Client: The chemical problem at this site is its mixture. Aromatic side chains lie close to both acidic and basic ones, with loop backbone exposed at the edge, so a small helical binder has to cover greasy surface without stranding charge. The target is a DUF6265 family protein from Longimicrobium sp., and the binder is a 72-residue minibinder.

Target sequence: MHRFSLLCLAVIAAATPSVAQAQQAERPLAQLAFMAGCWRADAGVNQSIEEQWTAADSDVMLAATRYLDKNTGRTRAWEFSRIVADSAGIALMPAPEGTPQGRFRLAPSPAGEARFEDPTHDFPKRIIYRRIDAGTLAVRVDGGEGSAQGAEFRMQSVACPASAGPQD

Starting binder: MLTLEERVEKLQEVVKKNPGGILYFLLSQIPPEKVDFDELLDFRDEQKEALKRGDPDAIQRVADFIQRVRSR

A model of the two together, with the target as the first chain:
Amino acid sequence: MHRFSLLCLAVIAAATPSVAQAQQAERPLAQLAFMAGCWRADAGVNQSIEEQWTAADSDVMLAATRYLDKNTGRTRAWEFSRIVADSAGIALMPAPEGTPQGRFRLAPSPAGEARFEDPTHDFPKRIIYRRIDAGTLAVRVDGGEGSAQGAEFRMQSVACPASAGPQD
Amino acid sequence: MLTLEERVEKLQEVVKKNPGGILYFLLSQIPPEKVDFDELLDFRDEQKEALKRGDPDAIQRVADFIQRVRSR
């Protein structure tokens, strides 16, 4: 009479995939950290441009851009933008007045520069961010390499707005 | 190669879905050294509703504005 005593007392505490994934969180947008923060430029005598980027510490960066009248304080135009990293690469998707306009792929770029390109978009075909120095971010939009179309702003680093309280 | 008039005619396709595209269109047609955002935003605000409803007179006003800015 054969008796098998099957006693497996090995209790293995396995790490869950969600914990390991959180600890291994990749920073696929780290090369864009130079764009993060709050930025302001003058755009003529009576207009300013403000742009705020979230941190480059995850797979999404979000931005809000406002064109402000300096005399009245009113917003003349605005955009919401996002940069995402996925299996196809890094892309910028601006949404002027809330409507998406193009999907601009990050092209090979020097450190401190990000060249986002969508050759199928009418205008712009390129959106280029370049860190000039510690306090200055240049933003260029243009019609592609060699094009005379476009505009450029040199934005200065500013303090980000304080958190809105319940009284806001 | 599209003429200025043909490019302005295409503007109405853009603004029917997204009036925010008017500013980008103006930037595409004006040399960078002649861009004045006060002027561009004022002009956009004046024409926005006419462009959204497809008013053909607004096409001509946009073309005329671009030519005036270019000629300065």
């Amino acid at each position: 009479m054969h008796r098998f005593s099957l006693l497996c007392l090995a209790v293995i505490a396995a790490a869950t995939p969600s914990v390991a994934q959180a600890q291994q969180a990749e920073r696929p947008l780290a090369q864009l950290a130079f764009m993060a923060g709050c930025w302001r430029a003058d755009a003529g005598v009576n207009q300013s441009i403000e742009e705020q980027w979230t941190a480059a510490d995850s797979d999404v960066m979000l931005a809000a851009t406002r064109y402000l009248d300096k005399n009245t304080g009113r917003t003349r135009a605005w955009e919401f933008s996002r940069i995402v990293a996925d299996s196809a690469g890094i892309a910028l998707m601006p949404a002027p007045e809330g409507t998406p306009q193009g999907r601009f792929r990050l092209a090979p770029s020097p450190a401190g520069e990000a060249r986002f390109e969508d050759p199928t978009h009418d205008f712009p075909k390129r959106i280029i961010y370049r860190r000039i120095d510690a306090g200055t971010l240049a933003v260029r939009v243009d019609g592609g390499e060699g094009s005379a179309q476009g505009a450029e702003f040199r934005m200065q680093s500013v303090a980000c707005p304080a958190s809105a309280g319940p009284q806001d | 190669m599209l003429t200025l008039e043909e490019r302005v005619e295409k503007l109405q396709e853009v603004v029917k879905k997204n009036p925010g595209g008017i500013l980008y269109f103006l930037l595409s047609q004006i040399p960078p050294e002649k861009v004045d955002f006060d002027e561009l935003l004022d002009f956009r605000d004046e024409q926005k509703e006419a462009l959204k409803r497809g008013d053909p007179d607004a096409i001509q006003r946009v073309a005329d504005f671009i030519q005036r800015v270019r000629s300065r």

Consultant: One caution applies throughout: structures and effects alike are computed, not measured, each effect resting on how a structure prediction model scores the interface. Whether any of these designs really binds is unknown.

In the starting model, the binder's second helix lies over the target's F123 and its third helix runs past the target's Q47 and R76. The starting design is the first "current lead", and every variant is built on the lead of its moment.

Client: Start with L41→Y. L41 is on the binder's third helix, packed against the target's Q47 and R76, and its backbone hydrogen-bonds to R76. What does a tyrosine do there?

Consultant: The variant is predicted to bind far more weakly, so the lead stays. The model finds no reliable placement for Y41, leaving no new contacts to read. One inference is that a bulky, rigid ring suits this spot poorly.

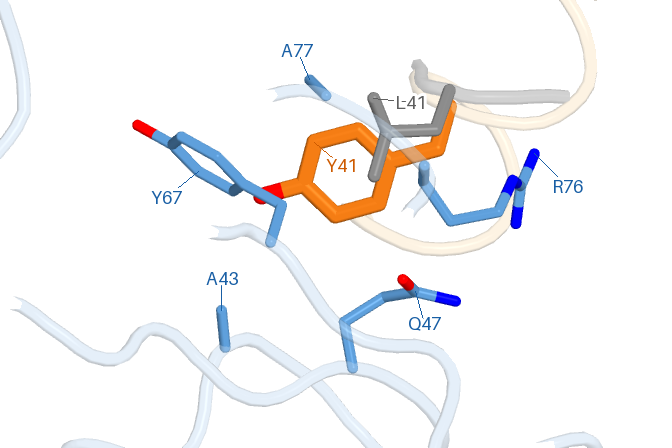
L41→Y laid onto the earlier design's pose, with the old side chain gray, the new one orange and the target's A43, Q47, Y67, R76 and A77 blue. Only one of the repeated predictions is pictured each time, with dashes for its possible hydrogen bonds; some don't hold up in repeat predictions, and the text doesn't count them.

Client: Next, Y24→V on the second helix. Y24 hydrogen-bonds to the target's E79 and packs against E79, P96, F123 and P124.

Consultant: This change is predicted to be damaging, and the lead is unchanged. V24 has no dependable pose either. Valine is smaller and has no polar group, so it probably can't replace both the hydrogen bond and the broad packing.

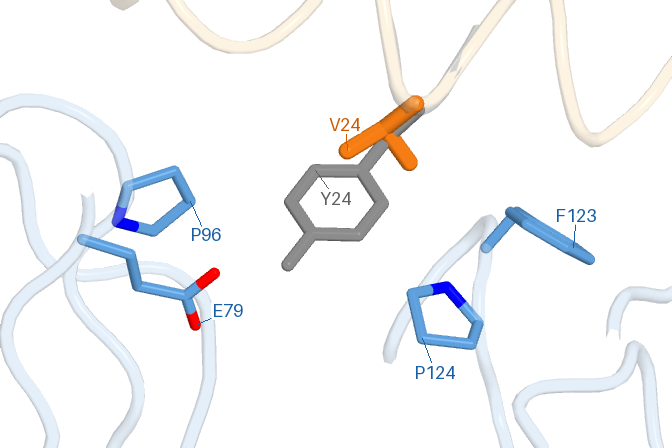
Close-up of Y24→V with the target's E79, P96, F123 and P124.

Client: And Y24→D, which swaps the same tyrosine for a small acid?

Consultant: Predicted binding becomes far weaker, and the lead stands. D24 is not confidently placed. The likely trouble is charge: an acid replaces an aromatic ring near the target's own acid, E79, and beside nonpolar surface.

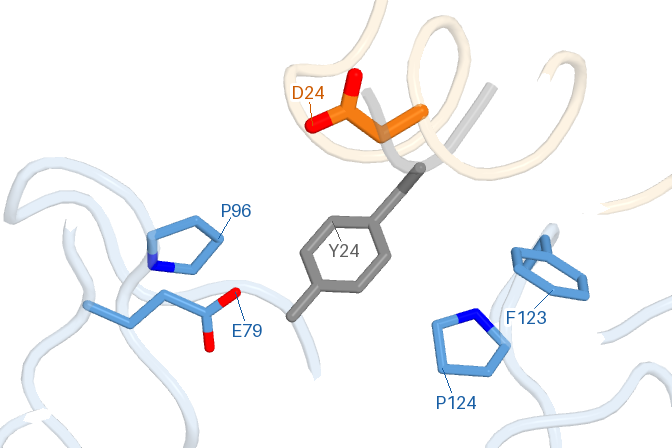
Y24→D laid onto the earlier design's pose, with the target's E79, P96, F123 and P124.

Client: Now a pair, Q12→E + R44→Y. Q12, on the first helix, has no steady contact with the target. R44, on the third, uses its side chain to hydrogen-bond to the backbone of the target's R76.

Consultant: The pair is predicted to be advantageous, and this variant becomes the current lead. Y44 now packs on the target's A77, while E12 still has no steady contact. Elsewhere, the binder's K10 gains a salt bridge with the target's D122, and D38 packs on G44 and V45 but loses its hydrogen bond to Q47. L41 loses its contacts with R76. Removing a positive charge near R76 may help, but the two changes are never separated, so neither can claim the gain.

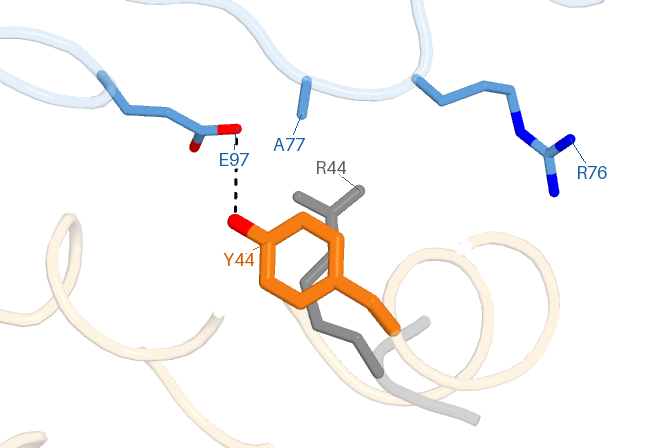
Close-up of R44→Y with the target's R76, A77 and E97.

Client: On that new lead, consider Y24→M. Y24 still bonds to E79, and it now packs on the target's Q101 as well as E79, P96, F123 and P124.

Consultant: The variant is predicted to bind more weakly and is not carried forward. M24 keeps F123 and P124 but loses the rest, and the binder's D38 no longer packs on N46. Methionine can cover greasy surface, but it lacks the hydroxyl that would plausibly satisfy E79.

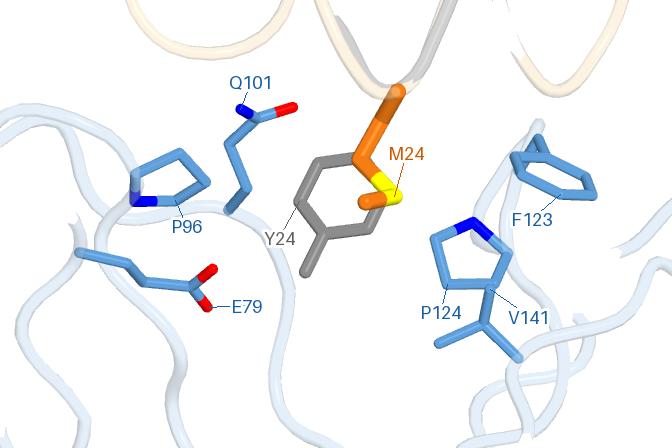
Close-up of Y24→M with the target's E79, P96, Q101, F123, P124 and V141.

Client: Then G20→R + L41→K. G20, on the second helix, only grazes the target's P96, E97 and T99. L41 packs on Q47 and Y67.

Consultant: Together they are predicted to be severely damaging, so the lead holds. Neither new side chain has a trustworthy position. Putting a positive charge at 41, near the target's R76, is a plausible cost, but the pair doesn't show which change does the harm.

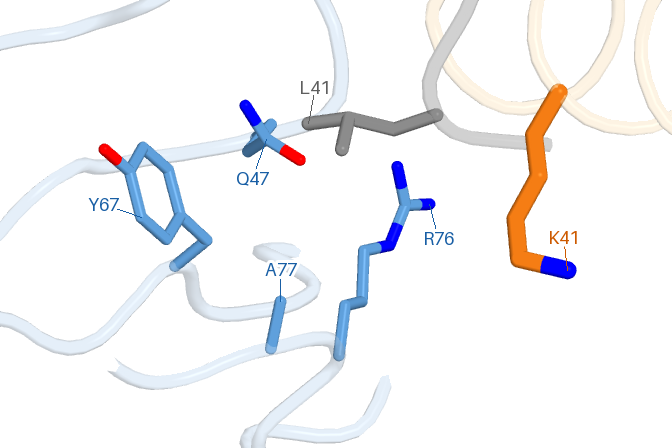
Close-up of L41→K with the target's Q47, Y67, R76 and A77.

Client: What about L41→N by itself? That trades the leucine's packing on Q47 and Y67 for a shorter, polar side chain.

Consultant: It is predicted to bind far more weakly, and the lead remains. N41 does gain a hydrogen bond to the backbone of the target's A43 and still packs on Q47, but it loses Y67. The binder's D38 also loses N46, and its D45 comes near the target's D69, a like charge. The new hydrogen bond apparently doesn't repay the lost nonpolar contact.

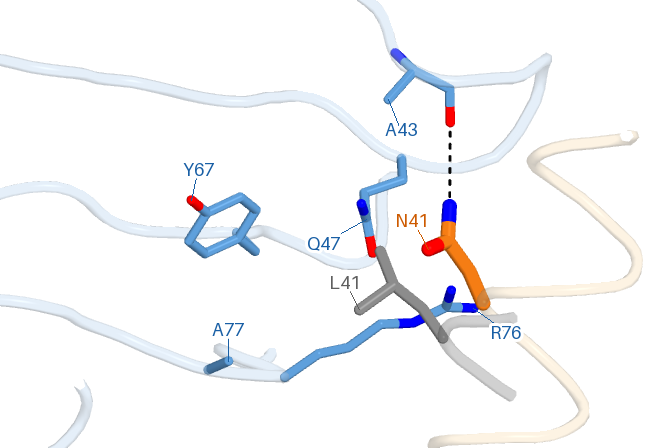
Close-up of L41→N with the target's A43, Q47, Y67, R76 and A77.

Client: Take two nonpolar swaps on the third helix, F37→I + L41→V. F37 packs on the target's A43 and F153, and L41 on Q47 and Y67.

Consultant: Predicted binding drops sharply, and the pair is set aside. On paper the contacts look respectable: I37 packs on A43 and Y67, V41 on Q47, Y67 and R76, and D38 gains contacts with Q47. What goes missing is the aromatic ring at 37 and its packing on F153. That may matter, though the pair can't assign the blame.

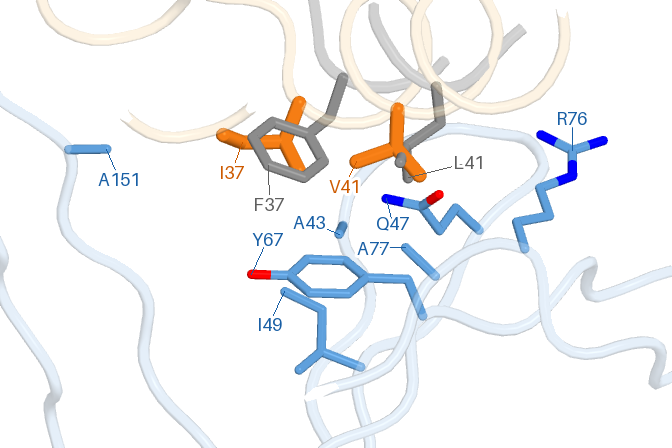
Close-up of F37→I + L41→V with the target's A43, Q47, I49, Y67, R76, A77 and A151.

Client: F37→N tests that position alone, with a polar side chain in place of the ring on A43 and F153.

Consultant: This one is predicted to be damaging, and the lead is kept. N37 hydrogen-bonds to the backbone of A43 and packs on it, but the contact with F153 is gone. The whole pose shifts, and the binder's Y24 loses F123 while P32 loses A148. A small polar group seems a poor substitute for an aromatic one against this nonpolar patch.

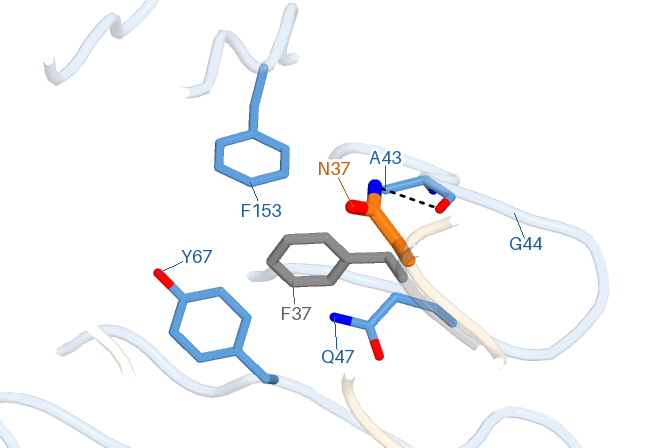
Close-up of F37→N with the target's A43, G44, Q47, Y67 and F153.

Client: Back to the second helix, with L27→A. L27 packs on the target's F123 and A151.

Consultant: The variant is predicted to bind far more weakly, and the lead is untouched. A27 still reaches F123 but not A151. The smaller side chain likely leaves nonpolar surface uncovered.

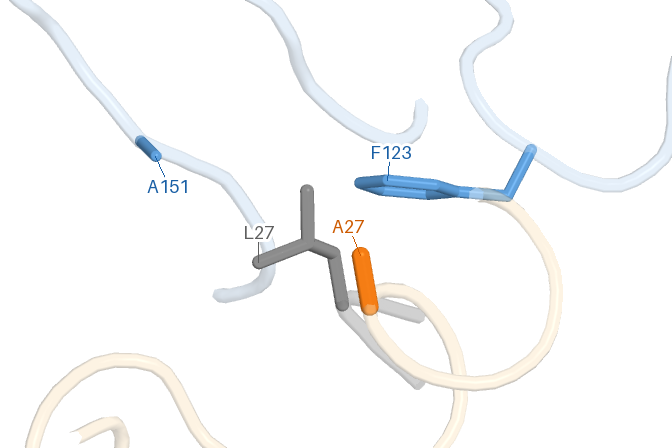
Close-up of L27→A with the target's F123 and A151.

Client: Y24→L next. The tyrosine's contacts are the same as before: the hydrogen bond to E79, and packing on E79, P96, Q101, F123 and P124.

Consultant: Leucine is predicted to be damaging here, and it isn't adopted. L24 holds on to F123 and P124 only, the same remnant that methionine keeps. Again, the likely loss is tyrosine's combination of a ring and a polar group.

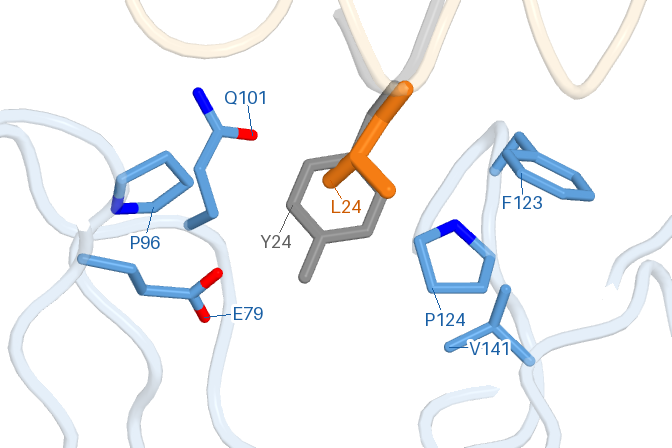
Close-up of Y24→L with the target's E79, P96, Q101, F123, P124 and V141.

Client: G20→A is about as small as a change gets. The glycine makes only slight contact with the target's P96, E97 and T99.

Consultant: Even so, predicted binding is far weaker, and the lead keeps its glycine. A20 actually packs on P96 and E97, so the listed contacts don't explain a loss of this size.

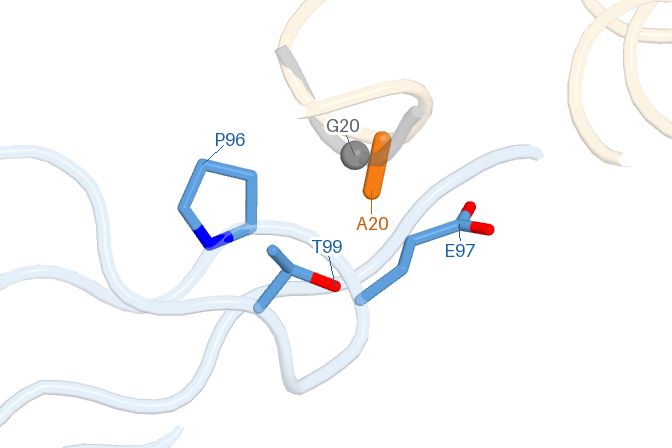
Close-up of G20→A with the target's P96, E97 and T99.

Client: Consider Y24→G + L41→Q, which changes both main helices. Y24 has its usual contacts around E79 and F123, and L41 packs on Q47 and Y67.

Consultant: The pair is predicted to be highly damaging, and the lead carries on. Neither replacement is placed with confidence. Glycine removes the whole tyrosine side chain and glutamine puts a polar group where leucine packs, so both may contribute, in shares that can't be separated.

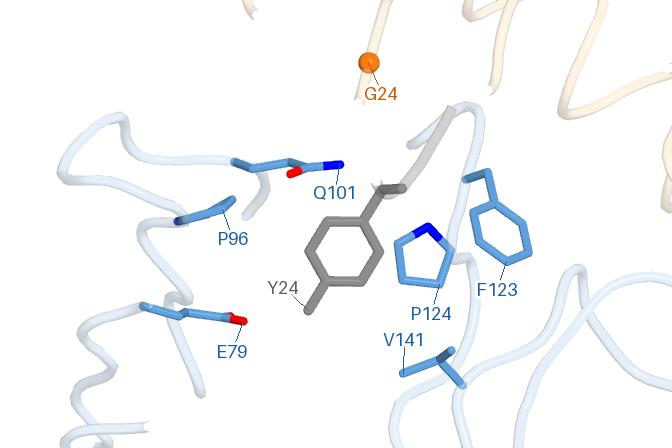
Y24→G laid onto the earlier design's pose, with the target's E79, P96, Q101, F123, P124 and V141.

Client: L27→G goes further than alanine did, removing the side chain that covers F123 and A151.

Consultant: It is predicted to bind more weakly, so the lead stays put. G27 only grazes F123, although the binder's Y24 picks up the target's H121. Lost nonpolar cover is the likely reason. Size alone, however, doesn't explain why the predicted loss is smaller than alanine's.

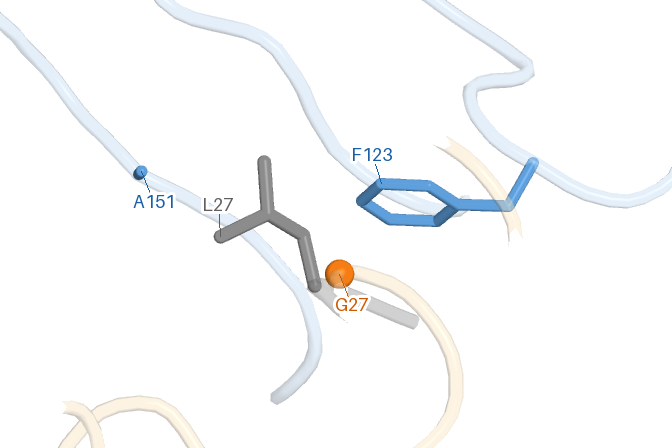
Close-up of L27→G with the target's F123 and A151.

Client: And L27→E, which keeps some bulk but adds a negative charge over the same F123 and A151?

Consultant: That, too, is predicted to be damaging, and L27 remains in the lead. E27 makes only faint contact with the target's Y67, F123 and V141, and the binder's Y24 loses F123. A charged group probably gains little from such nonpolar neighbors.

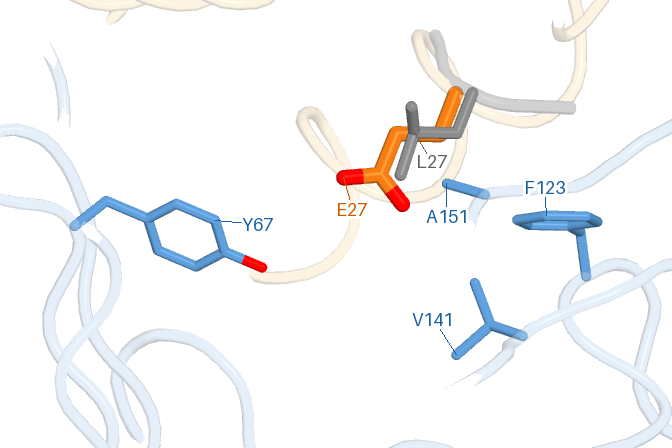
Close-up of L27→E with the target's Y67, F123, V141 and A151.

Client: P32→E moves to the loop between the second and third helices. P32 packs on the target's A148.

Consultant: This variant is predicted to bind far more tightly, and it becomes the current lead. E32 forms a salt bridge with the target's R140, a backbone-to-backbone hydrogen bond with A148, and packing on G150. The backbone of the binder's S28 gives up a hydrogen bond to Q149. Opposite charges meeting at R140 offer the simplest explanation.

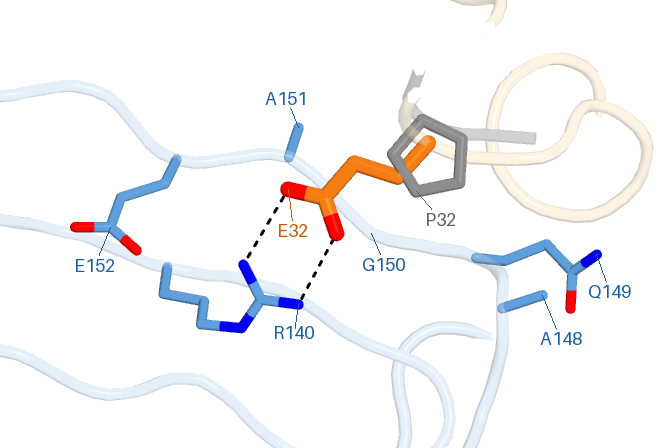
Close-up of P32→E with the target's R140, A148, Q149, G150, A151 and E152.

Client: On this lead, try L41→M. L41 now packs on the target's Q47, Y67 and R76.

Consultant: The change is predicted to be advantageous, and the lead now carries M41. The methionine touches the same three residues. Around it, the binder's F37 gains packing on Q47 and I49, and D38 gains a hydrogen bond to the backbone of Q47. A flexible nonpolar side chain may simply let the neighbors settle better.

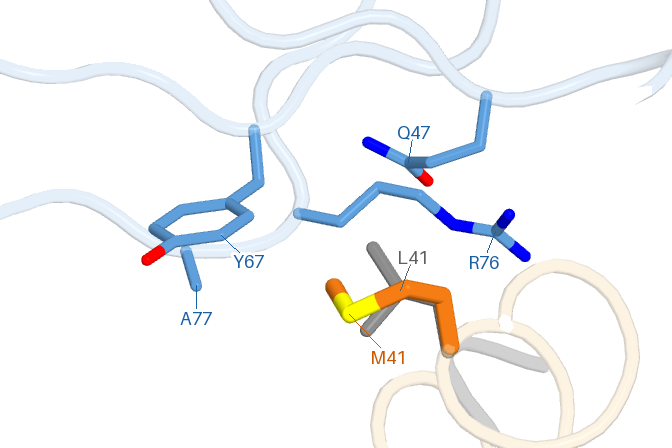
Close-up of L41→M with the target's Q47, Y67, R76 and A77.

Client: Now S28→R + F37→L. S28 packs on the target's F123, while F37 packs on A43, Q47, I49, Y67 and F153.

Consultant: The two together are predicted to weaken binding greatly, and the lead is retained. Neither new residue has a confident position. Losing the aromatic ring at 37 is a reasonable suspect, but arginine at 28 may be just as costly.

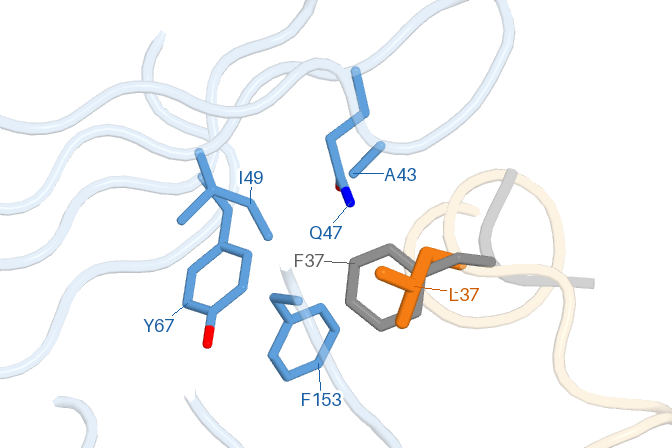
Close-up of F37→L with the target's A43, Q47, I49, Y67 and F153.

Client: G20→Y + D38→Q, then. G20 brushes the target's P96, E97 and Q101. D38 packs on G44, V45 and N46, and its side chain hydrogen-bonds to the backbone of V45, N46 and Q47.

Consultant: This pair is predicted to be damaging, and the lead doesn't change. Q38 keeps all three backbone hydrogen bonds and packs on N46 and Q47, losing G44 and V45. Y20 packs on E97. The contacts give no clear reason, and the two effects can't be told apart.

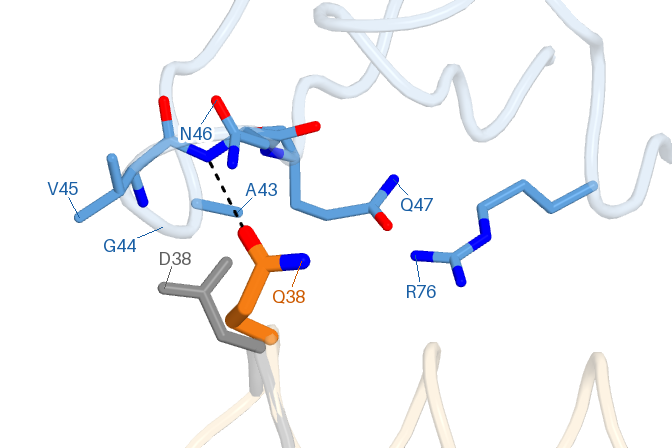
Close-up of D38→Q with the target's A43, G44, V45, N46, Q47 and R76.

Client: Where does that leave the best design?

Consultant: The best is the lead carrying Q12→E, R44→Y, P32→E and L41→M. It is predicted to bind far more tightly than the starting design, with a confidently modelled interface.

Final binder: MLTLEERVEKLEEVVKKNPGGILYFLLSQIPEEKVDFDELMDFYDEQKEALKRGDPDAIQRVADFIQRVRSR

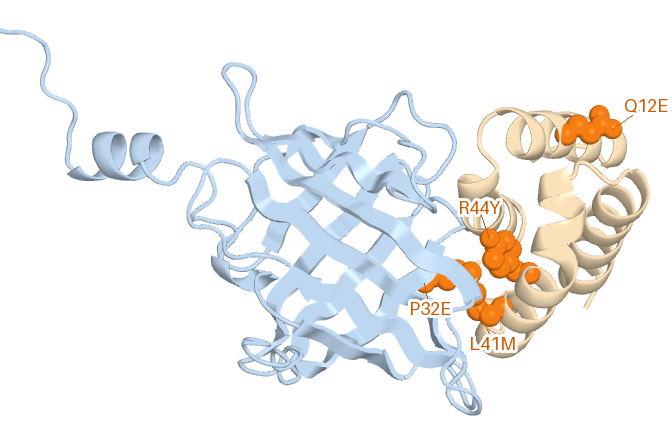
The whole final complex, target pale blue and binder pale orange, with the side chains that differ from the start as orange spheres.

Client: So what does this target want from a binder?

Consultant: The predictions favor a nonpolar core with charges matched around it. At 24, they favor tyrosine, which packs on P96, F123 and P124 while hydrogen-bonding to E79. Valine, leucine and methionine all lose ground there, and aspartate loses more. At 27, leucine is preferred for covering F123 and A151; alanine, glycine and glutamate all do worse.

At 41, the need is for a flexible nonpolar side chain: methionine is favored over leucine, while tyrosine and asparagine are strongly disfavored. Lysine, glutamine and valine also appear in poor variants, but only alongside other changes. Phenylalanine suits 37, between A43 and F153. Asparagine is worse there on its own, while isoleucine and leucine are tested only in company.

For charge, glutamate at 32 facing R140 has the clearest support. The final model also pairs the binder's D42 and D45 with R76, K10 with D122, and K52 with E97. These pairings look worth keeping, though no variant changes those binder residues. D38 reaches the loop backbone at V45, N46 and Q47, and its one replacement comes paired with a change at 20.

Glycine at 20 is best left alone, since even alanine is predicted to be costly, for reasons the contacts don't reveal. The gain from glutamate at 12 and tyrosine at 44 belongs to the pair until each is tested separately. Above all, the predictions advise against putting polar or charged groups over the greasy patch around F123, or an acid near E79.